# Designing a nanobody around an acidic loop on UPF0346 protein Q75_08070

The feature to notice first on this target is a single aspartate in a loop, which draws a whole stretch of the binder toward it. The target is UPF0346 protein Q75_08070 from *Bacillus coahuilensis*, and the sequence shown may be one domain of it.

Target sequence: MRKSFYHFLMRYRGGRPGDDISEFAEAAFLDHGFPKATEDYHEICHYLELNGDYLSSMTTFDKVYEEYLIWEK

The binder is a nanobody, a single antibody domain that usually recognizes its target through three loops, CDR1 to CDR3. Residues are numbered sequentially along each chain as shown.

Starting binder: EVQLQASGGGLVQPGGSLRLSCAASGITSNEYSMSWYRQAPGKQREVVATIGYSGNPLYQDSVEGRFTISRDMAKNTVYLQMNSLKPEDTAVYFCNARLRSSRKNNYWGQGTQVTVSS

Predicted complex (target, then binder):
Amino acid sequence: MRKSFYHFLMRYRGGRPGDDISEFAEAAFLDHGFPKATEDYHEICHYLELNGDYLSSMTTFDKVYEEYLIWEK
Amino acid sequence: EVQLQASGGGLVQPGGSLRLSCAASGITSNEYSMSWYRQAPGKQREVVATIGYSGNPLYQDSVEGRFTISRDMAKNTVYLQMNSLKPEDTAVYFCNARLRSSRKNNYWGQGTQVTVSS
């Protein structure tokens, strides 16, 4: 069973103040449109480019996505 | 240096309204995303609302329809208008700004107490 990127990202909620990844997770949690069922990098990247007004940098997303790939293996 | 000054908390009765303000200095209005967090006694800090770099708002389900986050570009201030307040909204509220890039890109204001009681 593969878990989606969203489910992985949610593990970062409640992190340290000032942690970019934790704050991404918190905003994504509020974002009702976030694609919750997908693991596809390009689909999520496209979503965030159009709808991720809360995200400081795509670098933050890339860092979390690389961790997701490691965790999934 | 970036500084955030949060204000506007107070004591109100259930059903009342408050407007929180987070005045920013050292950054310009279109360079940051702003979130309001709150922390009630004995609970974990939770995000309440976020306004993006382009002004798109997001809300926690429990406050959607009652709270409005907005930005005054001229005053470089982000507001949280809180209507129909409930006792469960009682918490210390914090504003948090995130810049797109730079060496330090994350800033917090001091907390402001909101108390809703009959």

The aspartate is the target's D53. In the starting model, four consecutive CDR2 residues of the binder, Y53, S54, G55 and N56, all hydrogen-bond to it. Nearby, the binder's L58 rests against the target's L30, D31 and Y54. CDR3 covers a second acidic patch: the binder's R98 forms a salt bridge with the target's E23, N105 hydrogen-bonds to D20, and N106 reaches G18 and E23. Framework residues complete the surface, with R45 and W108 against the target's P17, V47 against E26 and L30, and D61 hydrogen-bonded to H32.

Structures and binding changes alike are computed, by a model that judges predicted interfaces; nothing here is measured. Each candidate below starts from the current lead, the best design so far, and its replacements are kept only if the candidate is predicted to be better.

1. The first candidate carries S33Q, in CDR1. In the starting binder, S33 only grazes the target's Y54. Against the target, S33Q makes for a worse binder, by the model's prediction, so the starting design remains the current lead. The model does not settle on a reliable placement for Q33, so its contacts cannot be read. Glutamine is much larger than serine, and it may need more room than this spot offers.

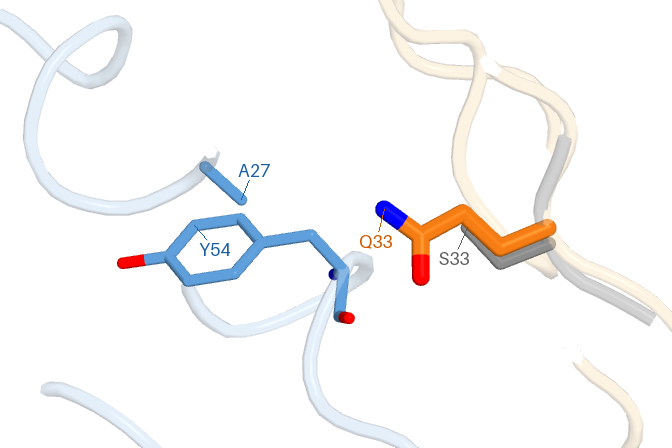
S33Q on the binder, with the old side chain in gray, the new one in orange and the target's A27 and Y54 in blue. Here and below, any dashes link polar atoms that lie close in one sampled model; a bond that most other predictions lack is treated as absent in the text.

2. The next replacement is N105E, in CDR3. The binder's N105 hydrogen-bonds to the target's D20. In comparison to the current lead, the binder carrying N105E shows a predicted loss of affinity for the target, and it is set aside. The position of E105 is uncertain in the model. A plausible reason is charge: with CDR3 arranged as it is here, a glutamate would bring a negative charge toward the equally negative D20.

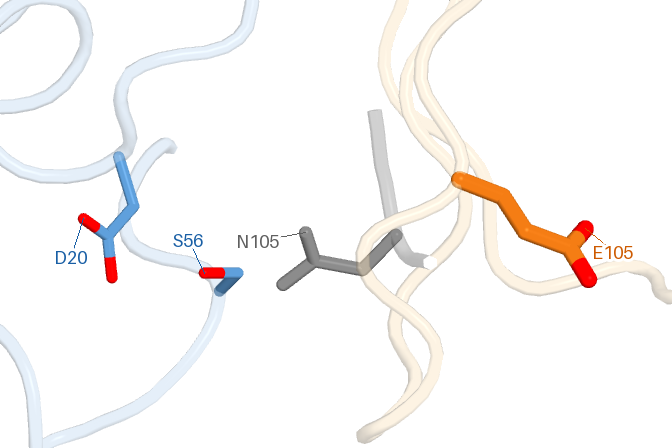
N105E on the binder, with the target's D20 and S56.

3. Three replacements arrive together: G52N and N56R in CDR2, and R103S in CDR3. The binder's G52 lies lightly against the target's D53 and Y54, N56 hydrogen-bonds to D53 through both backbone and side chain, and R103 has no steady contact. The binder bearing all three is predicted to underperform the current lead, which stays in place. None of the new residues is placed with confidence. Losing the asparagine's hydrogen bonds to D53 may contribute, but the three changes cannot be separated.

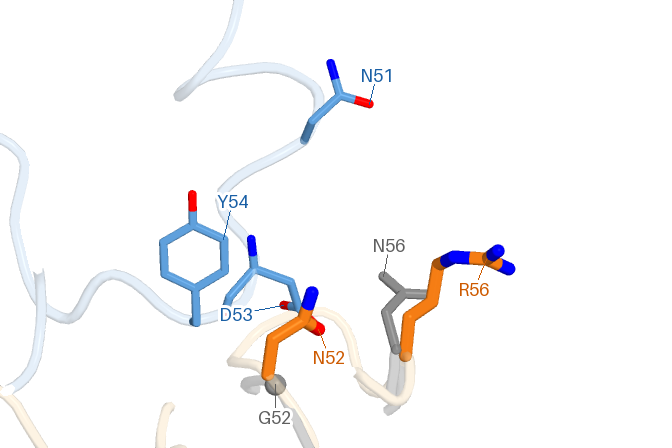
G52N and N56R, laid onto the earlier design's pose, with the target's N51, D53 and Y54.

4. N96K changes a CDR3 residue that has only slight contact with the target's E23. When N96K is applied, contact with the target should weaken, according to the model, and the current lead does not change. K96 has no dependable position in the prediction. On charge alone, a lysine should suit the acidic E23, so the longer side chain may simply fit poorly here.

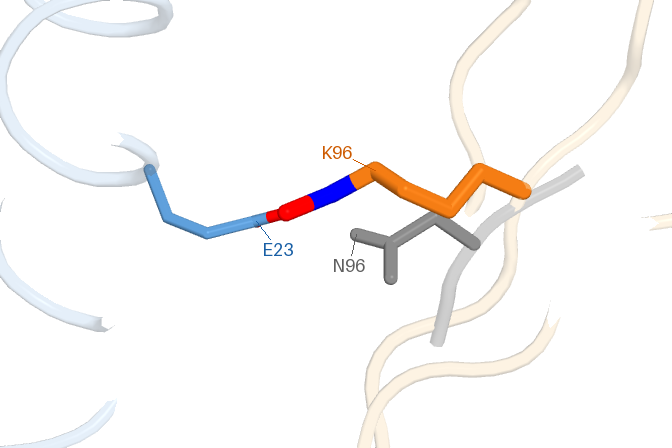
N96K on the binder, with the target's E23.

5. R100Y swaps a charged CDR3 side chain for an aromatic one. The binder's R100 makes only marginal contact with the target's L55 and S56. Binding to the target under R100Y is predicted to be impaired, and the candidate is dropped. Y100 is not confidently placed, and the slight contacts of the old arginine do not explain the result.

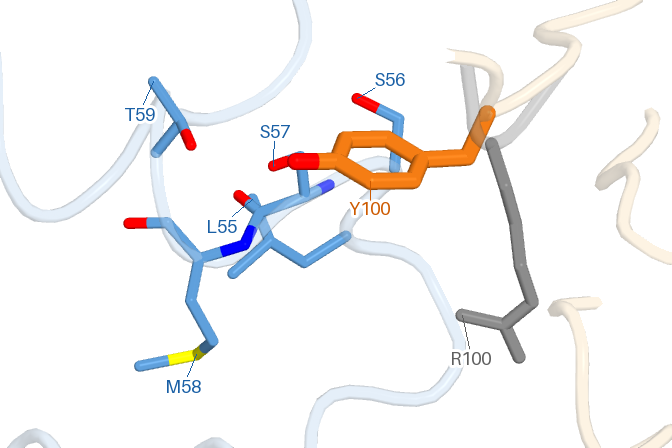
R100Y, laid onto the earlier design's pose, with the target's L55, S56, S57, M58 and T59.

6. This candidate combines S54K in CDR2 with R103S and N106S in CDR3. The binder's S54 hydrogen-bonds to the target's D53 through backbone and side chain, R103 has no steady contact, and N106 touches G18 and hydrogen-bonds to E23. Against the target, the trio makes for a better binder, the model predicts, and it becomes the current lead. K54 keeps its backbone hydrogen bond to D53 and now lies against that residue. S106 keeps the hydrogen bond to E23 but gives up the contact with G18, while S103 still touches nothing steadily. Elsewhere, the binder's Y37 now meets the target's E26. A positive lysine beside the negative D53 is sensible chemistry, but the gain belongs to the three replacements jointly.

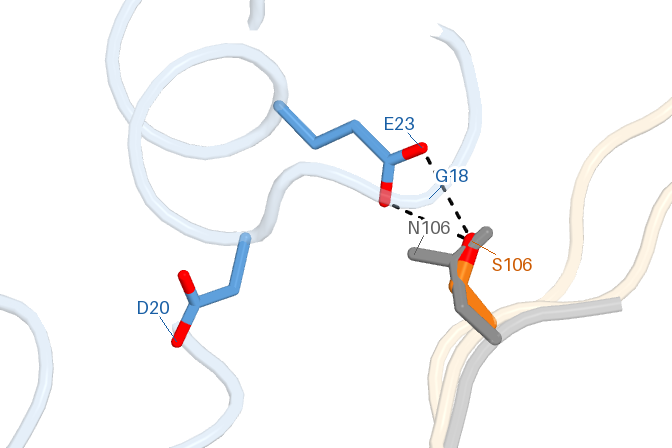
N106S on the binder, with the target's G18, D20 and E23.

7. G55R places a large side chain in the middle of CDR2, where the binder's G55 offers a backbone hydrogen bond to the target's D53. In comparison to the current lead, the binder carrying G55R shows a large predicted loss of affinity for the target, and the lead stands. R55 has no trustworthy placement. Arginine's charge ought to suit D53, so its bulk, at a point where the backbone itself sits close to the target, is the likelier problem.

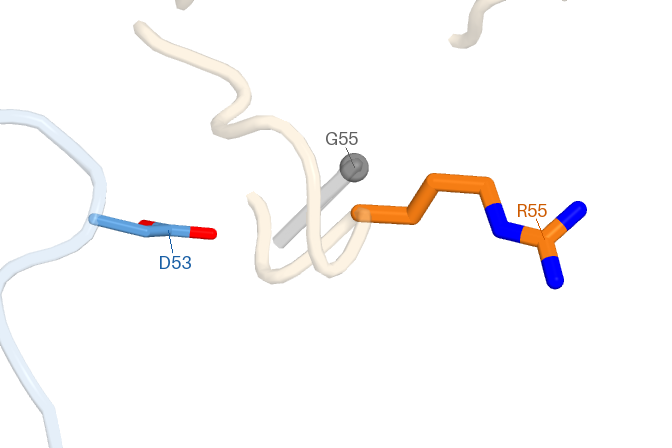
G55R on the binder, with the target's D53.

8. N56G does the reverse one position along, removing a side chain. The binder's N56 touches the target's D53 and hydrogen-bonds to it through backbone and side chain. The binder bearing N56G is predicted to underperform the current lead by a wide margin, and it is not kept. The model is unsure where G56 sits. Glycine has no side chain with which to replace the asparagine's hydrogen bond, which probably accounts for part of the loss.

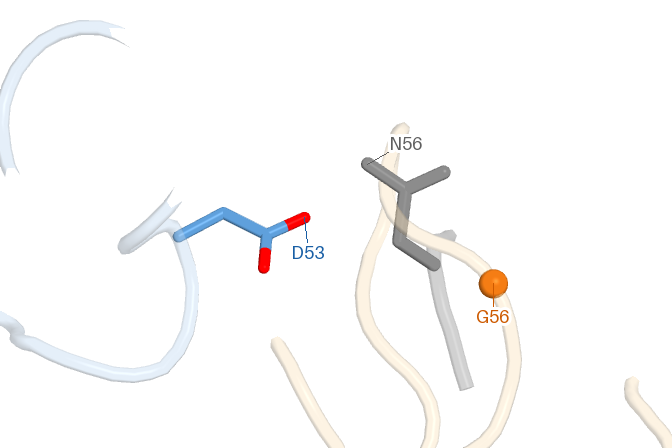
N56G on the binder, with the target's D53.

9. S101G also introduces a glycine, this time in CDR3, where the binder's S101 has no steady contact with the target. When S101G is applied, contact with the target should strengthen, by the model's estimate, and this binder becomes the current lead. The backbone of G101 now hydrogen-bonds to the backbone of the target's S56. The binder's R98 gains a hydrogen bond to the backbone of G18 and a contact with S56, though it no longer lies against E23, and Y37 loses its contact with E26. Glycine's flexibility may let CDR3 settle closer to the target.

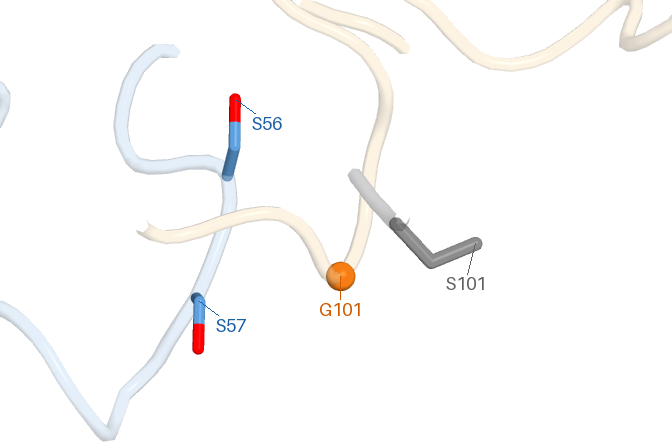
S101G on the binder, with the target's S56 and S57.

10. Y53E alters the CDR2 residue whose backbone pairs with that of the target's D53 and whose bulk rests against the same residue. Binding to the target under Y53E is predicted to be severely impaired, and the current lead remains. E53 cannot be placed with confidence. Glutamate would set one negative charge near another, and repulsion from D53 is a reasonable explanation.

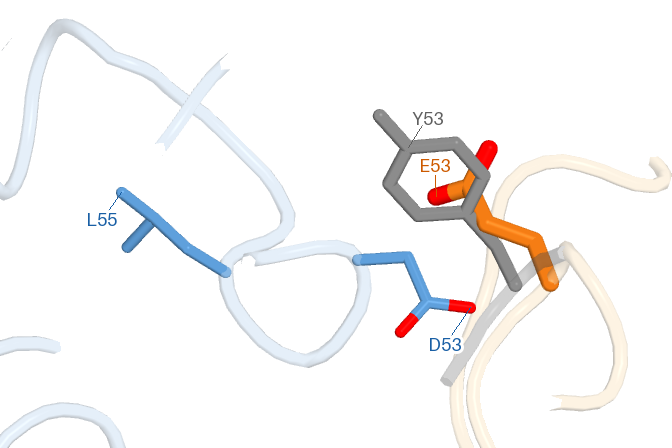
Y53E, laid onto the earlier design's pose, with the target's D53 and L55.

11. Y59I replaces an aromatic residue at the end of CDR2 that makes only a faint contact with the target's L30. Against the target, Y59I makes for a worse binder in the model's prediction, and the lead is retained. I59 touches L30 just as faintly, and the neighboring Q60 of the binder even gains a contact with L30. The visible contacts therefore do not explain the loss.

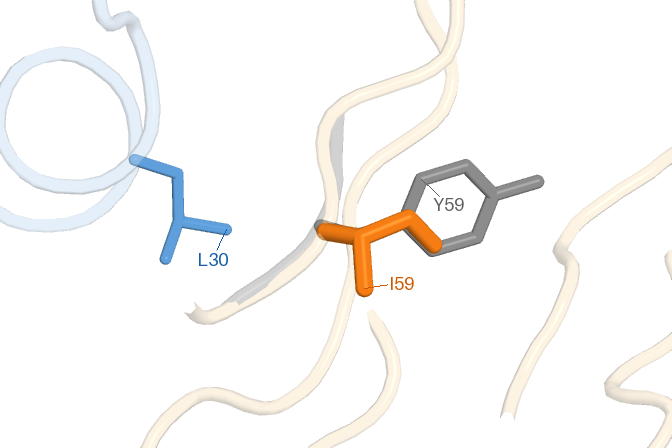
Y59I on the binder, with the target's L30.

12. N105E returns, now on a binder with a changed CDR3. In this lead, N105 no longer has a steady contact with the target. In comparison to the current lead, the binder carrying N105E shows a predicted gain in affinity for the target, and it takes over as lead. E105 forms a salt bridge with the target's R16 and lies against G18, while the backbone of the binder's S106 now hydrogen-bonds to that of G18. The same glutamate that fared poorly in the starting binder here has a positive partner, which likely makes the difference.

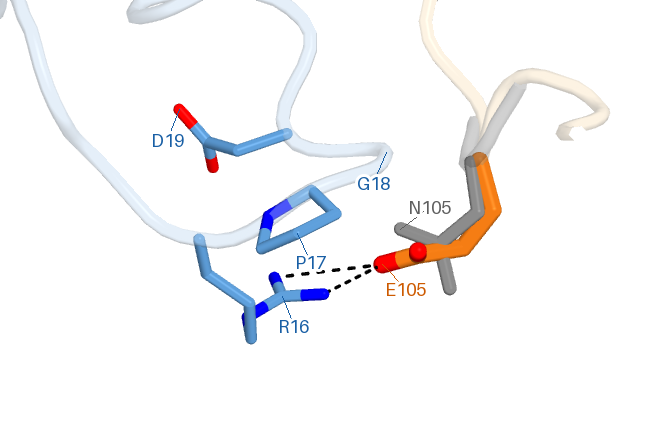
N105E on the binder, with the target's R16, P17, G18 and D19.

13. L58M trades one oily CDR2 side chain for another. The binder's L58 rests against the target's L30, D31 and Y54. The binder bearing L58M is predicted to fall far short of the current lead, which is unchanged. M58 touches the same three residues, but contacts disappear in CDR3: the hydrogen bonds from N96 to E23 and from R98 to the backbone of G18, and the salt bridge from E105 to R16. Methionine is more flexible than leucine and may hold the interface less firmly, though that does not directly explain losses so far away.

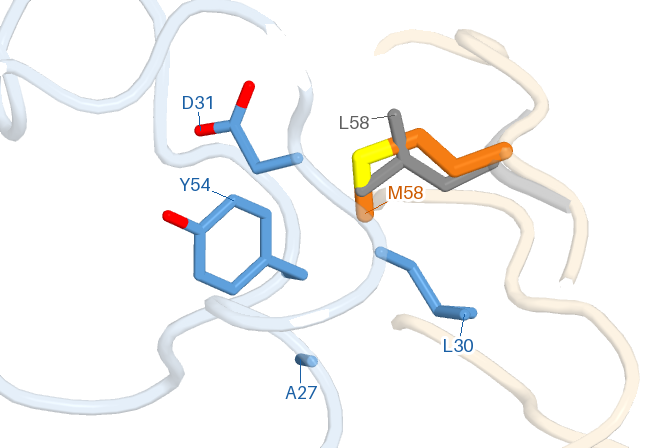
L58M on the binder, with the target's A27, L30, D31 and Y54.

14. S33Q comes back alongside T50L and G52T, both in CDR2. In the current lead, the binder's S33 and G52 lightly touch the target's D53 and Y54, and T50 lightly touches A27, L30 and Y54. When the three are applied, contact with the target should persist about unchanged overall, so the lead is kept. Q33 now hydrogen-bonds to the backbone of Y54, L50 rests against A27 and L30, and T52 hydrogen-bonds to D53. In exchange, the backbone hydrogen bonds from the binder's Y53, K54 and G55 to D53 vanish. New contacts and lost ones may roughly cancel.

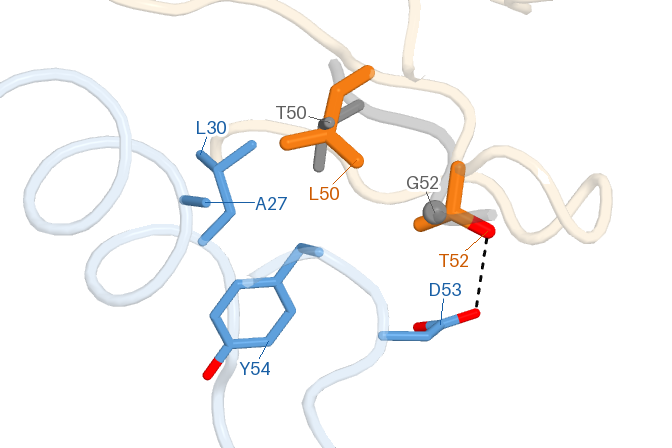
T50L and G52T on the binder, with the target's A27, L30, D53 and Y54.

15. G52T is now taken alone. The binder's G52 has the same light contact with the target's D53 and Y54 as before. Binding to the target under G52T is predicted to be greatly impaired, and the candidate is rejected. T52 again hydrogen-bonds to D53 and touches Y54, and the same three backbone hydrogen bonds to D53 are lost. One side-chain bond seems a poor trade for three from the backbone. It also suggests that S33Q and T50L, between them, offset this cost in the previous candidate.

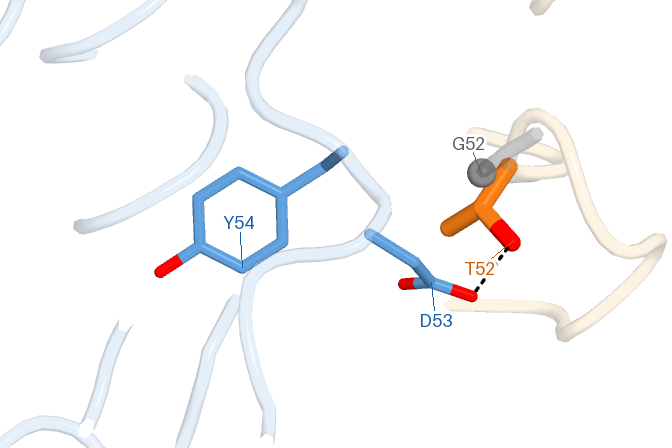
G52T on the binder, with the target's D53 and Y54.

16. S33Q, N56R and L58M are combined. The binder's S33 lightly touches the target's D53 and Y54, N56 hydrogen-bonds to D53 through backbone and side chain, and L58 covers L30, D31 and Y54. Against the target, the combination makes for a worse binder, the model predicts, and the lead holds. R56 gains a salt bridge with D31 and a hydrogen bond to the backbone of N51, yet gives up the side-chain hydrogen bond to D53. Q33 lies against Y54, and M58 adds A27 to its contacts. The new charge pairing evidently does not make up for the costs, whichever replacement causes them.

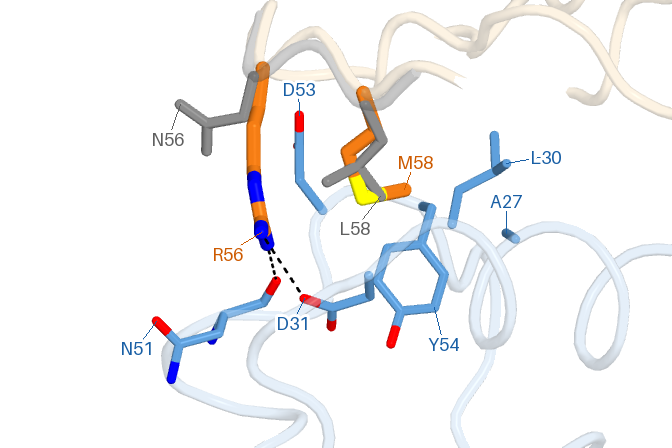
N56R and L58M on the binder, with the target's A27, L30, D31, N51, D53 and Y54.

17. G52D tests an acid at the CDR2 glycine that lies lightly against the target's D53 and Y54. In comparison to the current lead, the binder carrying G52D shows a large predicted loss of affinity for the target, and nothing is carried forward. D52 has no reliable position in the model. An aspartate close to D53 invites repulsion between like charges.

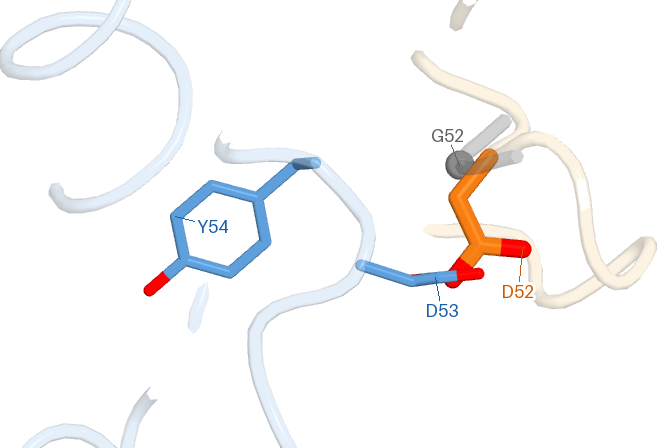
G52D, laid onto the earlier design's pose, with the target's D53 and Y54.

18. E31S, in CDR1, joins N56R and L58M. The binder's E31 has no steady contact, while N56 and L58 hold the target's D53 and the L30, D31 and Y54 surface as before. The binder bearing these three is predicted to underperform the current lead badly, so the lead stays. R56 again pairs with D31 and reaches the backbone of N51, but its own backbone hydrogen bond to D53 is gone, as is that of G55. N96 and R98 also lose their hydrogen bonds to E23 and to the backbone of G18. Weaker anchoring at D53 is a likely factor, though no single replacement can be blamed.

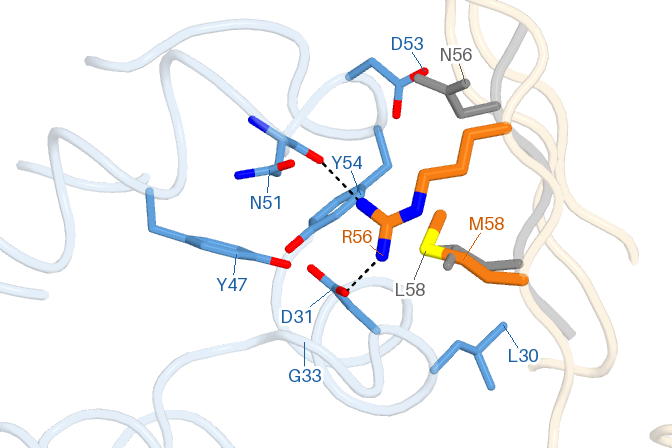
N56R and L58M on the binder, with the target's L30, D31, G33, Y47, N51, D53 and Y54.

The overall best is therefore the lead established by the second N105E candidate. It carries S54K, S101G, R103S, N105E and N106S, and is predicted to bind far better than the starting binder, with moderate confidence in its modelled interface.

Final binder: EVQLQASGGGLVQPGGSLRLSCAASGITSNEYSMSWYRQAPGKQREVVATIGYKGNPLYQDSVEGRFTISRDMAKNTVYLQMNSLKPEDTAVYFCNARLRGSSKESYWGQGTQVTVSS

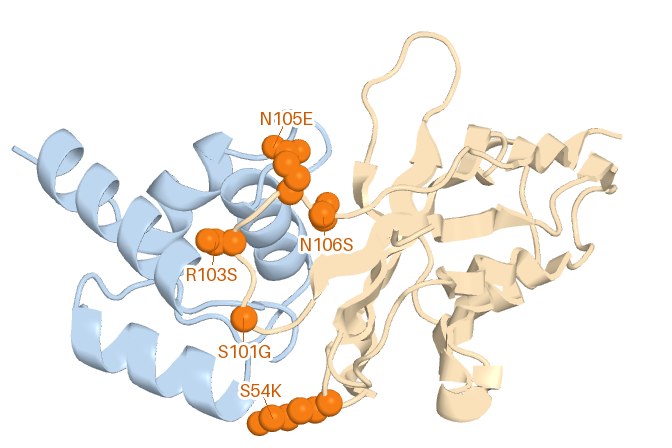
The whole final complex, with the target in pale blue, the binder in pale orange and the side chains that differ from the start as orange spheres.

What this target wants, as far as the predictions go, is first a CDR2 that keeps its backbone close to the target's D53. They favor glycine at binder positions 52 and 55. At 52, threonine and aspartate each cost a great deal alone, and asparagine appears only in a losing group; at 55, arginine is heavily penalized. Tyrosine is favored at 53, where an acid does badly. Asparagine is favored at 56: glycine fails there, and arginine loses in all three combinations that include it, despite its salt bridge with D31 in two of them. Lysine at 54 suits the acidic surroundings, though its benefit was never separated from that of its two companions.

Beside this anchor, the predictions favor leucine at 58 against the target's L30, D31 and Y54, since methionine alone is costly even with the same contacts. Tyrosine is preferred to isoleucine at 59, for reasons the contacts do not show. Glutamine at 33 is unfavorable alone in the starting binder but tolerated in one later combination.

In CDR3, the favored pattern is a flexible glycine at 101, meeting the backbone of S56, and a glutamate at 105 to pair with R16. That glutamate helps only after the other CDR3 changes, so it is best judged in context. R98, which bridges to E23, and the framework contacts of R45, V47, D61 and W108 were never varied; keeping them is prudent rather than proven. Above all, the predictions advise against placing acids near D53, adding bulk at the CDR2 glycines, or giving up backbone hydrogen bonds for a single new side-chain contact.